Mutational Analysis of a Nanobody Designed Against a DUF1330 Protein

The target is a bacterial DUF1330 domain-containing protein.

Target sequence: MSKGYWIARVDVHDADGYPAYVETAKPAFERFGANFLARGGKTDAIEGPGRARNVIIEFPSFQHAVDCYNSPEYQEAVKIRQKVADGEIVIVEGI

Starting nanobody, numbered sequentially along the chain: QVQLQESGGGLVQPGGSLRLSCAASGFTFRNYAMYWVRQAPEKGLEWVSTIRKIYGRTYYKDSVKGRFTVSRDNAKNTLYLQMNSLKPEDAAQYYCARPRPGPYFSIENFYRGQGTQVTVSS

This is the structural model for those sequences.
């Protein structure tokens, strides 16, 4: 079965508020089998403007990745994240 | 190696103003978002302001919004914080800060300098 992935590119502006997003999101990631492959590590934006914090999360399937985002637990975390950071999340199917 | 050196703190009366500076070296300053954080006695670190590398957009903690202005001079590798209408609750050690790579995003883990003291007498 092909894996599913979140590719997230984030700029955090409210550094006090961001940890609350991380804590609130944890239950959703645990429930849907998230496996972090990259999480805020060293980044080099080669082409384009890029963002400072980059995250790659692997899920058991594309549907698990989608269900995680839409879960009540993660949607509560979205409310926090949108106040403290700017960014984008793309969900993609692996090969 | 990342080095940050804050200056410009001092003693002011309520309603007064101060301008803080932070000299940065050991990294490509213009490529990083920069942060001001502060710590009052017996309290944890608190985020104050952020300035992004792209377009220089600025962000402020609600309690300082409209009173503080963060800015940067990339040619001089210098970050600034203009603090107006200072209040007793603004008294703290102020730090210039930059995120450290890692899975845990917390200001306690940021690179920061020695800080500069801001005292607001009543």
């Amino acid at each position: 079965m092909s894996k599913g992935y979140w590719i997230a590119r984030v700029d955090v502006h409210d550094a006090d508020g961001y940890p609350a997003y991380v804590e609130t999101a944890k239950p959703a990631f645990e429930r849907f089998g998230a496996n972090f492959l990259a999480r805020g590590g060293k980044t080099d934006a080669i082409e384009g403007p890029g963002r400072a914090r980059n995250v790659i999360i692997e899920f058991p399937s594309f549907q698990h990745a989608v269900d995680c985002y839409n879960s009540p637990e993660y949607q509560e975390a979205v409310k926090i994240r949108q106040k403290v950071a700017d960014g984008e999340i793309v969900i993609v199917e692996g090969i | 190696q990342v080095q940050l050196q804050e200056s410009g703190g001092g003693l002011v009366q309520p309603g007064g103003s101060l301008r803080l500076s932070c000299a940065a070296s050991g990294f490509t300053f213009r490529n990083y978002a920069m942060y001001w954080v502060r710590q009052a006695p017996e309290k944890g670190l608190e985020w104050v302001s952020t300035i992004r590398k792209i377009y220089g957009r600025t962000y402020y903690k609600d309690s300082v919004k409209g009173r503080f202005t963060v800015s940067r001079d990339n040619a001089k590798n210098t970050l600034y914080l203009q603090m107006n209408s200072l209040k007793p609750e603004d008294a703290a050690q102020y730090y210039c800060a930059r995120p450290r790579p890692g899975p845990y995003f917390s200001i306690e883990n940021f690179y920061r300098g020695q800080g500069t003291q801001v005292t607001v007498s009543s």

Every structure and effect described here comes from computational prediction of the complex, and none has been measured.

(1) The starting nanobody is the first template, the design on which mutations are made. It receives glutamine in place of Thr50 in CDR2 and tyrosine in place of Pro103 in CDR3. Thr50 lies against target His13 and hydrogen-bonds to its backbone, while Pro103 rests on target Arg39 and bonds through its backbone to target Arg53. The variant scores far below the template. It cannot be placed reliably on the target, and the two mutations' effects cannot be separated.

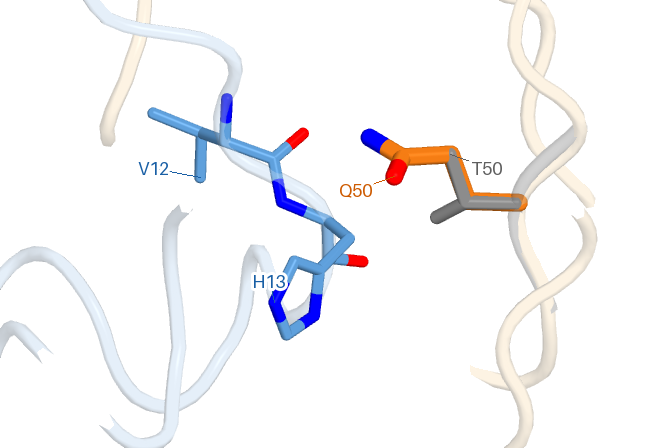
Glutamine (orange) in place of Thr50 (gray), overlaid on the template's pose, with target Val12 and His13 (blue). Throughout, dashed lines are the polar contacts of just the one model drawn; the description keeps to bonds found in a majority of the models.

(2) This round puts asparagine in place of Ala33 in CDR1 and phenylalanine in place of Tyr59 in CDR2. Ala33 has no consistent partner, whereas Tyr59 contacts target His13 and hydrogen-bonds to target Asp86. The pair outperforms the template in silico and is carried forward. Asn33 gains a hydrogen bond to target Asp11, Phe59 keeps only the His13 contact, and binder Ile54 loses its packing against target Pro49. The new bond plausibly outweighs these losses, although neither mutation is tested alone here.

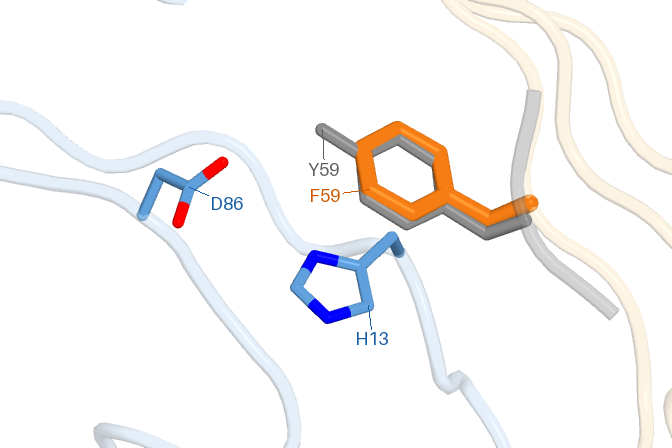
Phenylalanine in place of Tyr59, with target His13 and Asp86.

(3) Isoleucine is introduced in place of Phe59, whose ring lies against target His13. The result is a much poorer predicted binder. Ile59 still touches His13, and binder Ile54 regains target Pro49, so lost contacts do not explain the decline. A flat aromatic ring may suit the histidine better than a branched aliphatic group does.

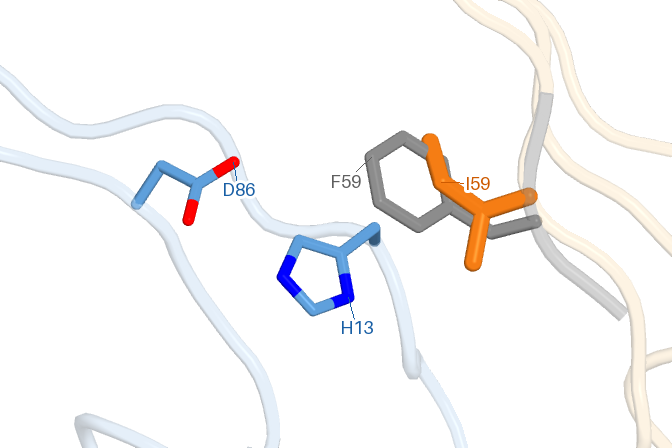
Isoleucine in place of Phe59, with target His13 and Asp86.

(4) In CDR1, asparagine goes in place of Tyr35, which hydrogen-bonds to the backbone of target Val12 and sits against target Ala15. The calculation strongly disfavors the change and yields no dependable arrangement of the complex. Asparagine can form hydrogen bonds, but it is probably too short to reach the same backbone or cover the alanine.

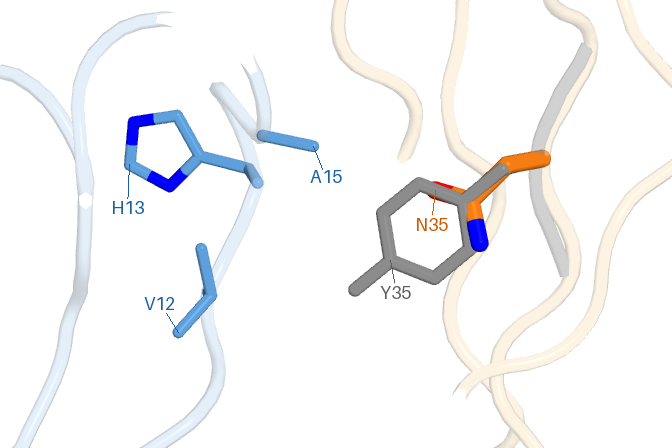
Asparagine in place of Tyr35, overlaid on the template's pose, with target Val12, His13 and Ala15.

(5) Proline is tested in place of Phe105, a CDR3 residue nestled among target Val12, Ala15, Tyr18 and Arg53. This variant underperforms in silico by a wide margin, and its position on the target is uncertain. Proline likely leaves this largely nonpolar patch uncovered and may also distort the loop.

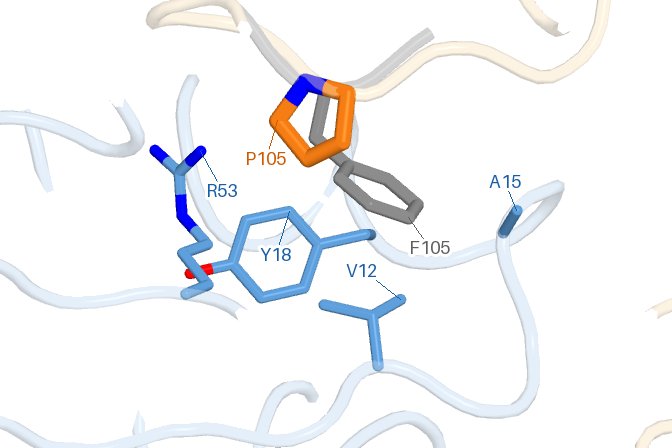
Proline in place of Phe105, with target Val12, Ala15, Tyr18 and Arg53.

(6) The next mutation is leucine in place of Phe105, at the same patch of target Val12, Ala15, Tyr18 and Arg53. It scores far below the template. Leucine reaches all of these residues, but the binder's framework Trp47 and CDR3 Ile107 both lose contact with target Ala15. In this template, at least, the smaller side chain may unsettle the packing around it.

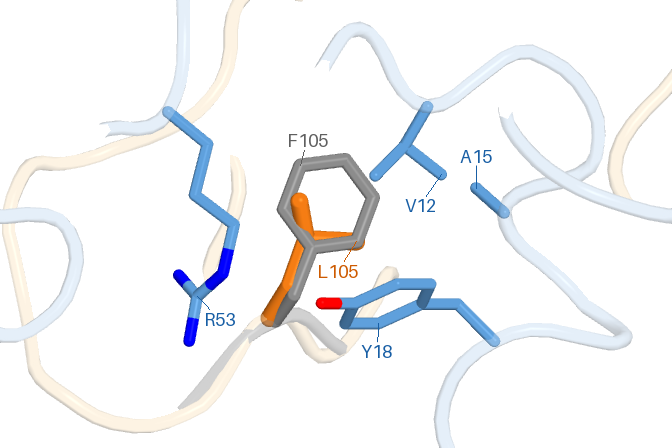
Leucine in place of Phe105, with target Val12, Ala15, Tyr18 and Arg53.

(7) Glutamate is put in place of Pro103, which touches target Arg39 and makes a backbone hydrogen bond to target Arg53. Predicted binding is much poorer, and no trustworthy binding mode emerges. An acid might seem suited to the neighboring arginines, but proline's rigid ring may matter more by holding CDR3 in shape.

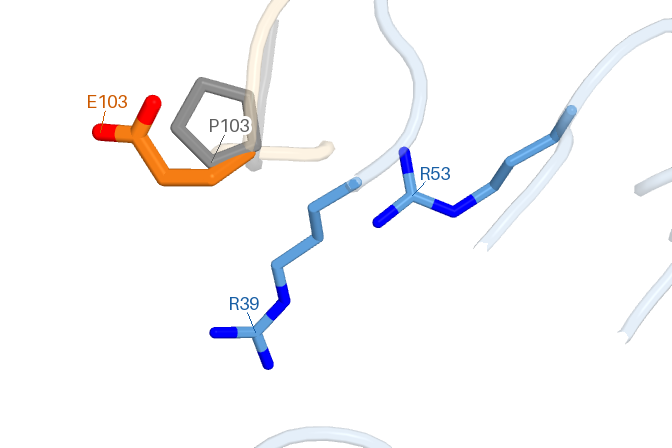
Glutamate in place of Pro103, with target Arg39 and Arg53.

(8) Serine in place of Phe59 is combined with glutamine in place of Tyr104 in CDR3. Phe59 rests against target His13, and Tyr104 only grazes target Arg53. The calculation disfavors the combination. Both new residues keep those contacts, while Phe110 in the binder's CDR3 loses target Ala15. Removal of the ring at position 59 is a plausible cause, as in round 3, though Gln104 may also influence the result.

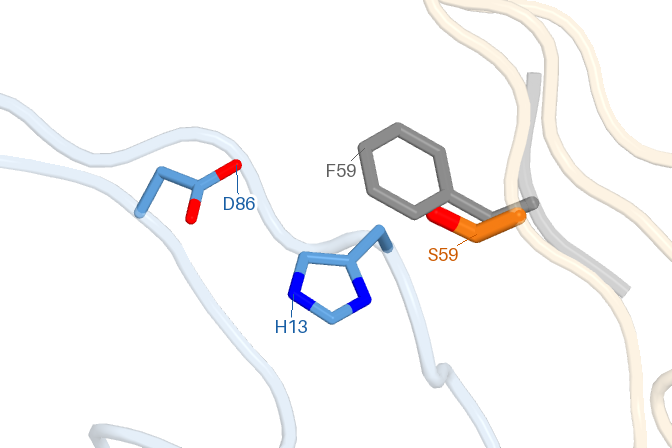
Serine in place of Phe59, with target His13 and Asp86.

(9) Glutamate goes in place of Pro99, a CDR3 residue with no persistent target contact. The variant is a better predicted binder and becomes the template. Glu99 lies against target Arg53 and forms a salt bridge with it, and binder Pro101 gains contact with target Lys42. The benefit probably comes from giving a positive target residue a complementary charge at a previously unused position.

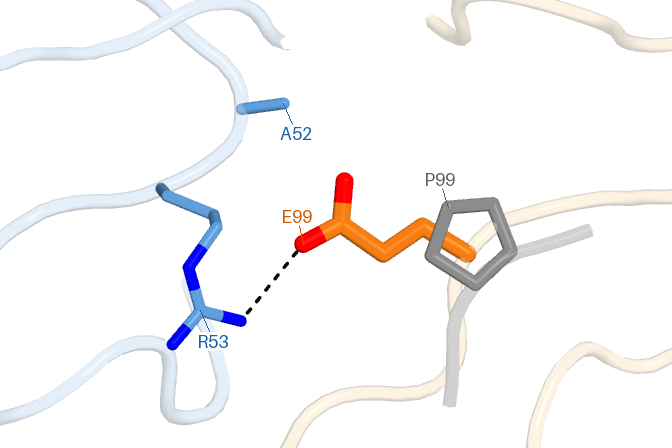
Glutamate in place of Pro99, with target Ala52 and Arg53.

(10) This round pairs proline in place of Lys53 in CDR2 with glycine in place of Pro103. Binder Lys53 hydrogen-bonds to the backbone of target Pro49, and Pro103 leans on target Arg39. Together the mutations greatly underperform the template in silico. Pro53 makes no stable contact, and Gly103 gives up Arg39. A backbone bond to target Arg53 appears at binder Gly103 but disappears at Gly102, while binder Tyr104 picks up target Val22. Either the lost CDR2 bond or a more flexible CDR3 could be responsible.

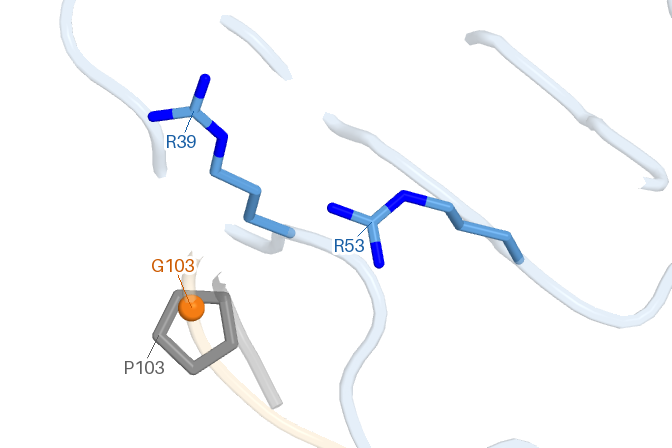
Glycine in place of Pro103, with target Arg39 and Arg53.

(11) Valine is tried in place of Tyr35, which bonds to the backbone of target Val12 and covers target Ala15. The variant falls far below the template. Val35 has no lasting contact with the target, and binder Glu99 loses both its packing and its salt bridge with target Arg53. Taken with round 4, this suggests that tyrosine's reach and hydroxyl help seat the wider interface.

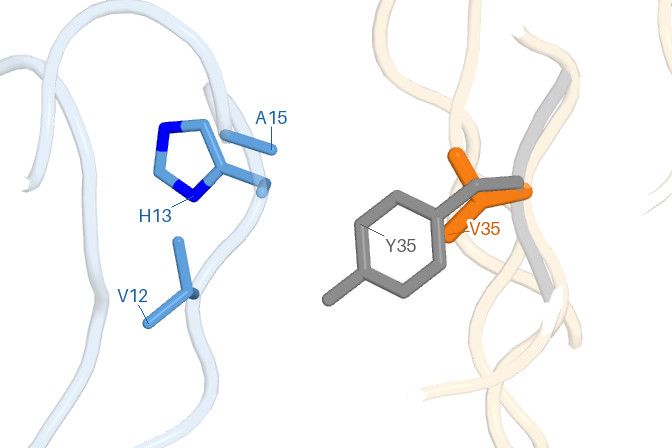
Valine in place of Tyr35, with target Val12, His13 and Ala15.

(12) Histidine in place of Arg52 in CDR2 accompanies aspartate in place of Glu99. Arg52 contacts target Asp11 and forms a salt bridge with target Asp86, while Glu99 pairs with target Arg53. The double mutant is a poorer predicted binder. His52 only skims target Asp11, Val12, His13 and Asp86, and Asp99 hardly reaches Arg53. Both side chains appear too short to engage their partners, though the cost of each is unknown.

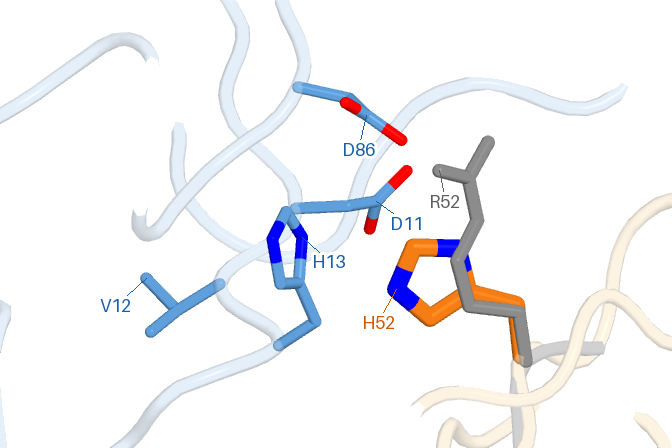
Histidine in place of Arg52, with target Asp11, Val12, His13 and Asp86.

(13) Tyrosine returns in place of Phe59, which sits against target His13. The variant scores about level with the template, and Phe59 is retained. Tyr59 keeps the His13 contact without recovering its earlier bond to target Asp86. The hydroxyl thus seems to matter little, which points indirectly to Asn33 as the source of the gain in round 2.

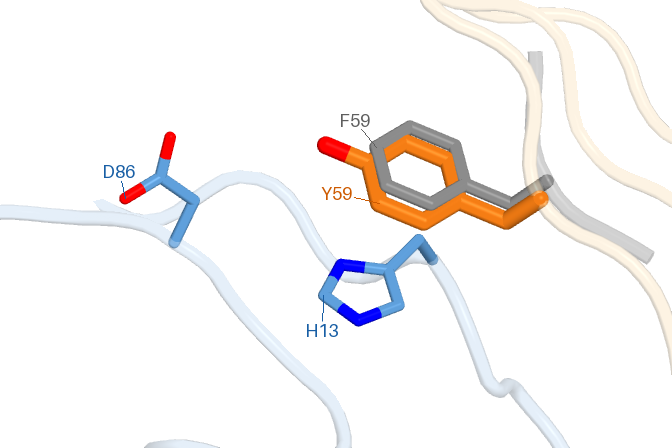
Tyrosine in place of Phe59, with target His13 and Asp86.

(14) Valine in place of Ile54 in CDR2 is tested with leucine in place of Phe105. Ile54 brushes target Pro49, and Phe105 contacts target Val12, Ala15, Tyr18 and Arg53. The calculation is essentially indifferent, so the template stands. Both replacements preserve those contacts, while binder Trp47 and Ile107 again lose target Ala15. The contacts therefore do not explain the contrast with round 6. Tolerance of leucine may depend on Val54 or on the Glu99 acquired since then.

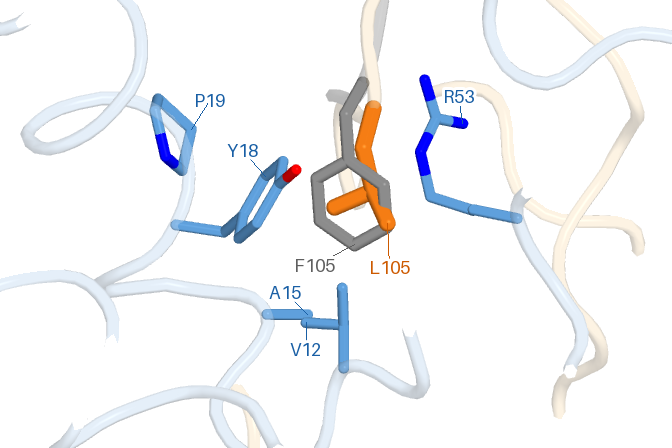
Leucine in place of Phe105, with target Val12, Ala15, Tyr18, Pro19 and Arg53.

(15) Tyrosine is introduced in place of Arg52, which touches target Asp11 and is salt-bridged to target Asp86. The mutation is favored by the calculation and joins the template. Tyr52 lies against target Asp11 and His13 and hydrogen-bonds to both Asp86 and the Asp11 backbone. Although this patch is acidic, a large ring with a well-placed hydroxyl apparently serves it better than a flexible positive side chain.

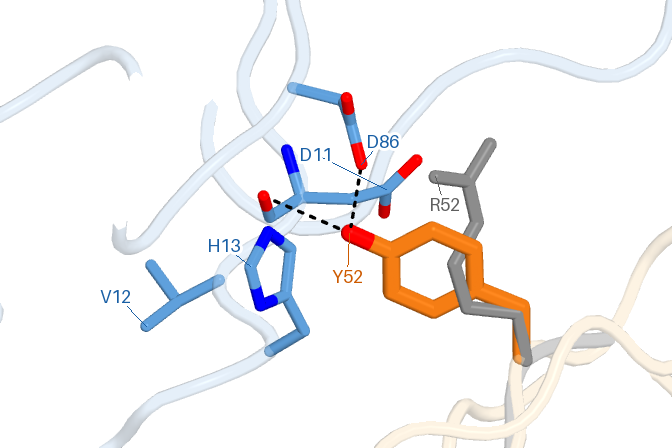
Tyrosine in place of Arg52, with target Asp11, Val12, His13 and Asp86.

(16) In CDR3, serine goes in place of Pro101, which rests on target Gly41 and Lys42. Predicted binding is about unchanged, and the mutation is not kept. Ser101 touches only Gly41, suggesting that neither the proline ring nor the Lys42 contact is essential here.

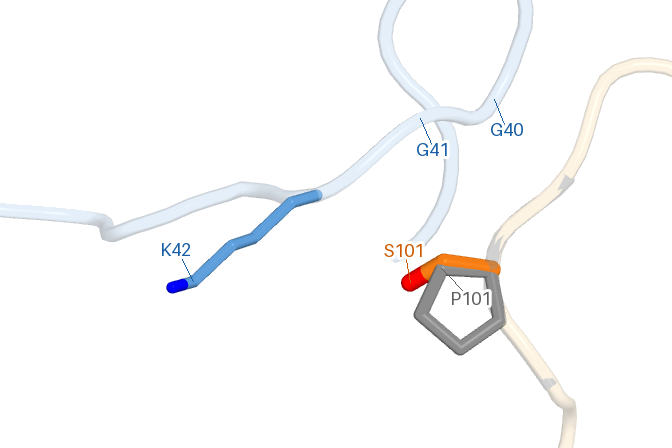
Serine in place of Pro101, with target Gly40, Gly41 and Lys42.

(17) This round combines valine in place of Thr50 with tyrosine in place of Phe105. Thr50 touches target His13 and bonds to its backbone, and Phe105 now meets target Val12, Ala15, Tyr18, Pro19 and Arg53. The variant underperforms in silico. Val50 still touches His13 but has no hydroxyl for the bond, Tyr105 keeps all but Pro19, and binder Glu99 disengages from target Arg53. The missing bond or the added polarity at position 105 could each account for the decline.

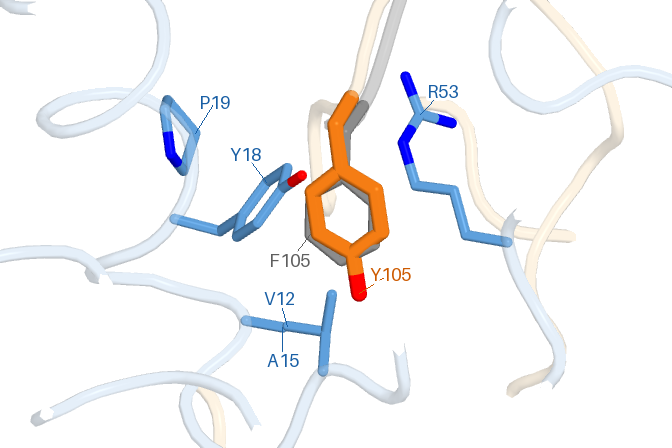
Tyrosine in place of Phe105, with target Val12, Ala15, Tyr18, Pro19 and Arg53.

(18) Tyrosine is put in place of Phe110, the CDR3 residue lying against target Ala15. It scores below the template. Tyr110 makes only glancing contact with Ala15, and binder Tyr35 no longer packs there. Target Arg53 also loses its salt bridge to binder Glu99 and its hydrogen bond to the backbone of binder Gly102. The extra hydroxyl may fit poorly at this nonpolar contact and displace its neighbors.

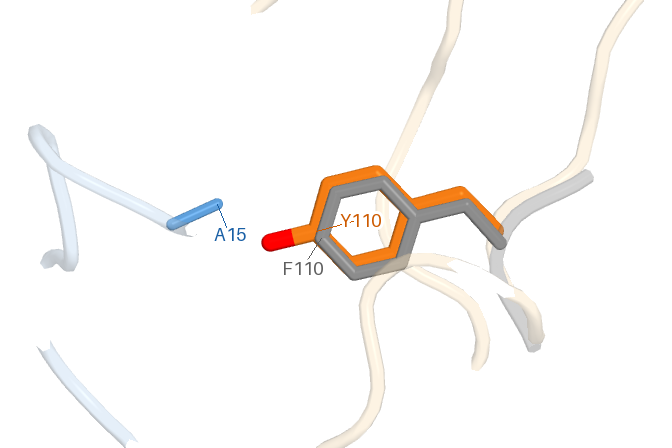
Tyrosine in place of Phe110, with target Ala15.

The best design overall is the template established in round 15, a far better predicted binder than the starting nanobody, with a confidently modelled interface. It carries asparagine in place of Ala33, tyrosine in place of Arg52, phenylalanine in place of Tyr59 and glutamate in place of Pro99.

Final sequence: QVQLQESGGGLVQPGGSLRLSCAASGFTFRNYNMYWVRQAPEKGLEWVSTIYKIYGRTFYKDSVKGRFTVSRDNAKNTLYLQMNSLKPEDAAQYYCARERPGPYFSIENFYRGQGTQVTVSS

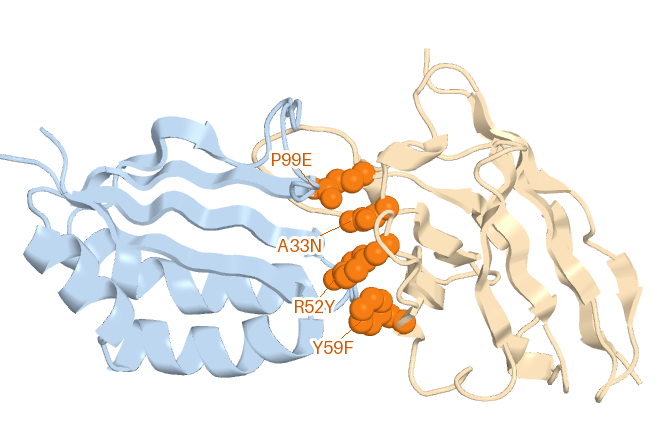
The final complex, with the target in pale blue, the binder in pale orange and the side chains that differ from the start as orange spheres.

The predictions favor a binder that surrounds the target stretch from Asp11 to Pro19 with aromatic rings and hydrogen-bonds to its backbone. Binder Tyr35, Trp47, Thr50 and Tyr52 supply those bonds. Target His13 is best matched by a ring at binder position 59, either phenylalanine or tyrosine, while the surface around target Ala15 favors phenylalanine at binder positions 105 and 110. Among the target's charged residues, Asp11 is met by binder Asn33 and Tyr52, Asp86 by binder Tyr52 and Arg57, and Arg53 by a glutamate at binder position 99. In CDR3, Pro103 rests on target Arg39, and the Gly102 backbone bonds to target Gly40 and Arg53.

The calculations argue against short side chains at binder position 35, nonaromatic ones at 59, replacement of Pro103 and an added hydroxyl at 110. Leucine at 105 is tolerated in only one of the two settings examined, whereas position 101 accepts serine. With less certainty, because the evidence comes from paired mutations, the predictions also disfavor shortening binder residues 52 and 99, removing the hydroxyl of Thr50 and adding one to Phe105.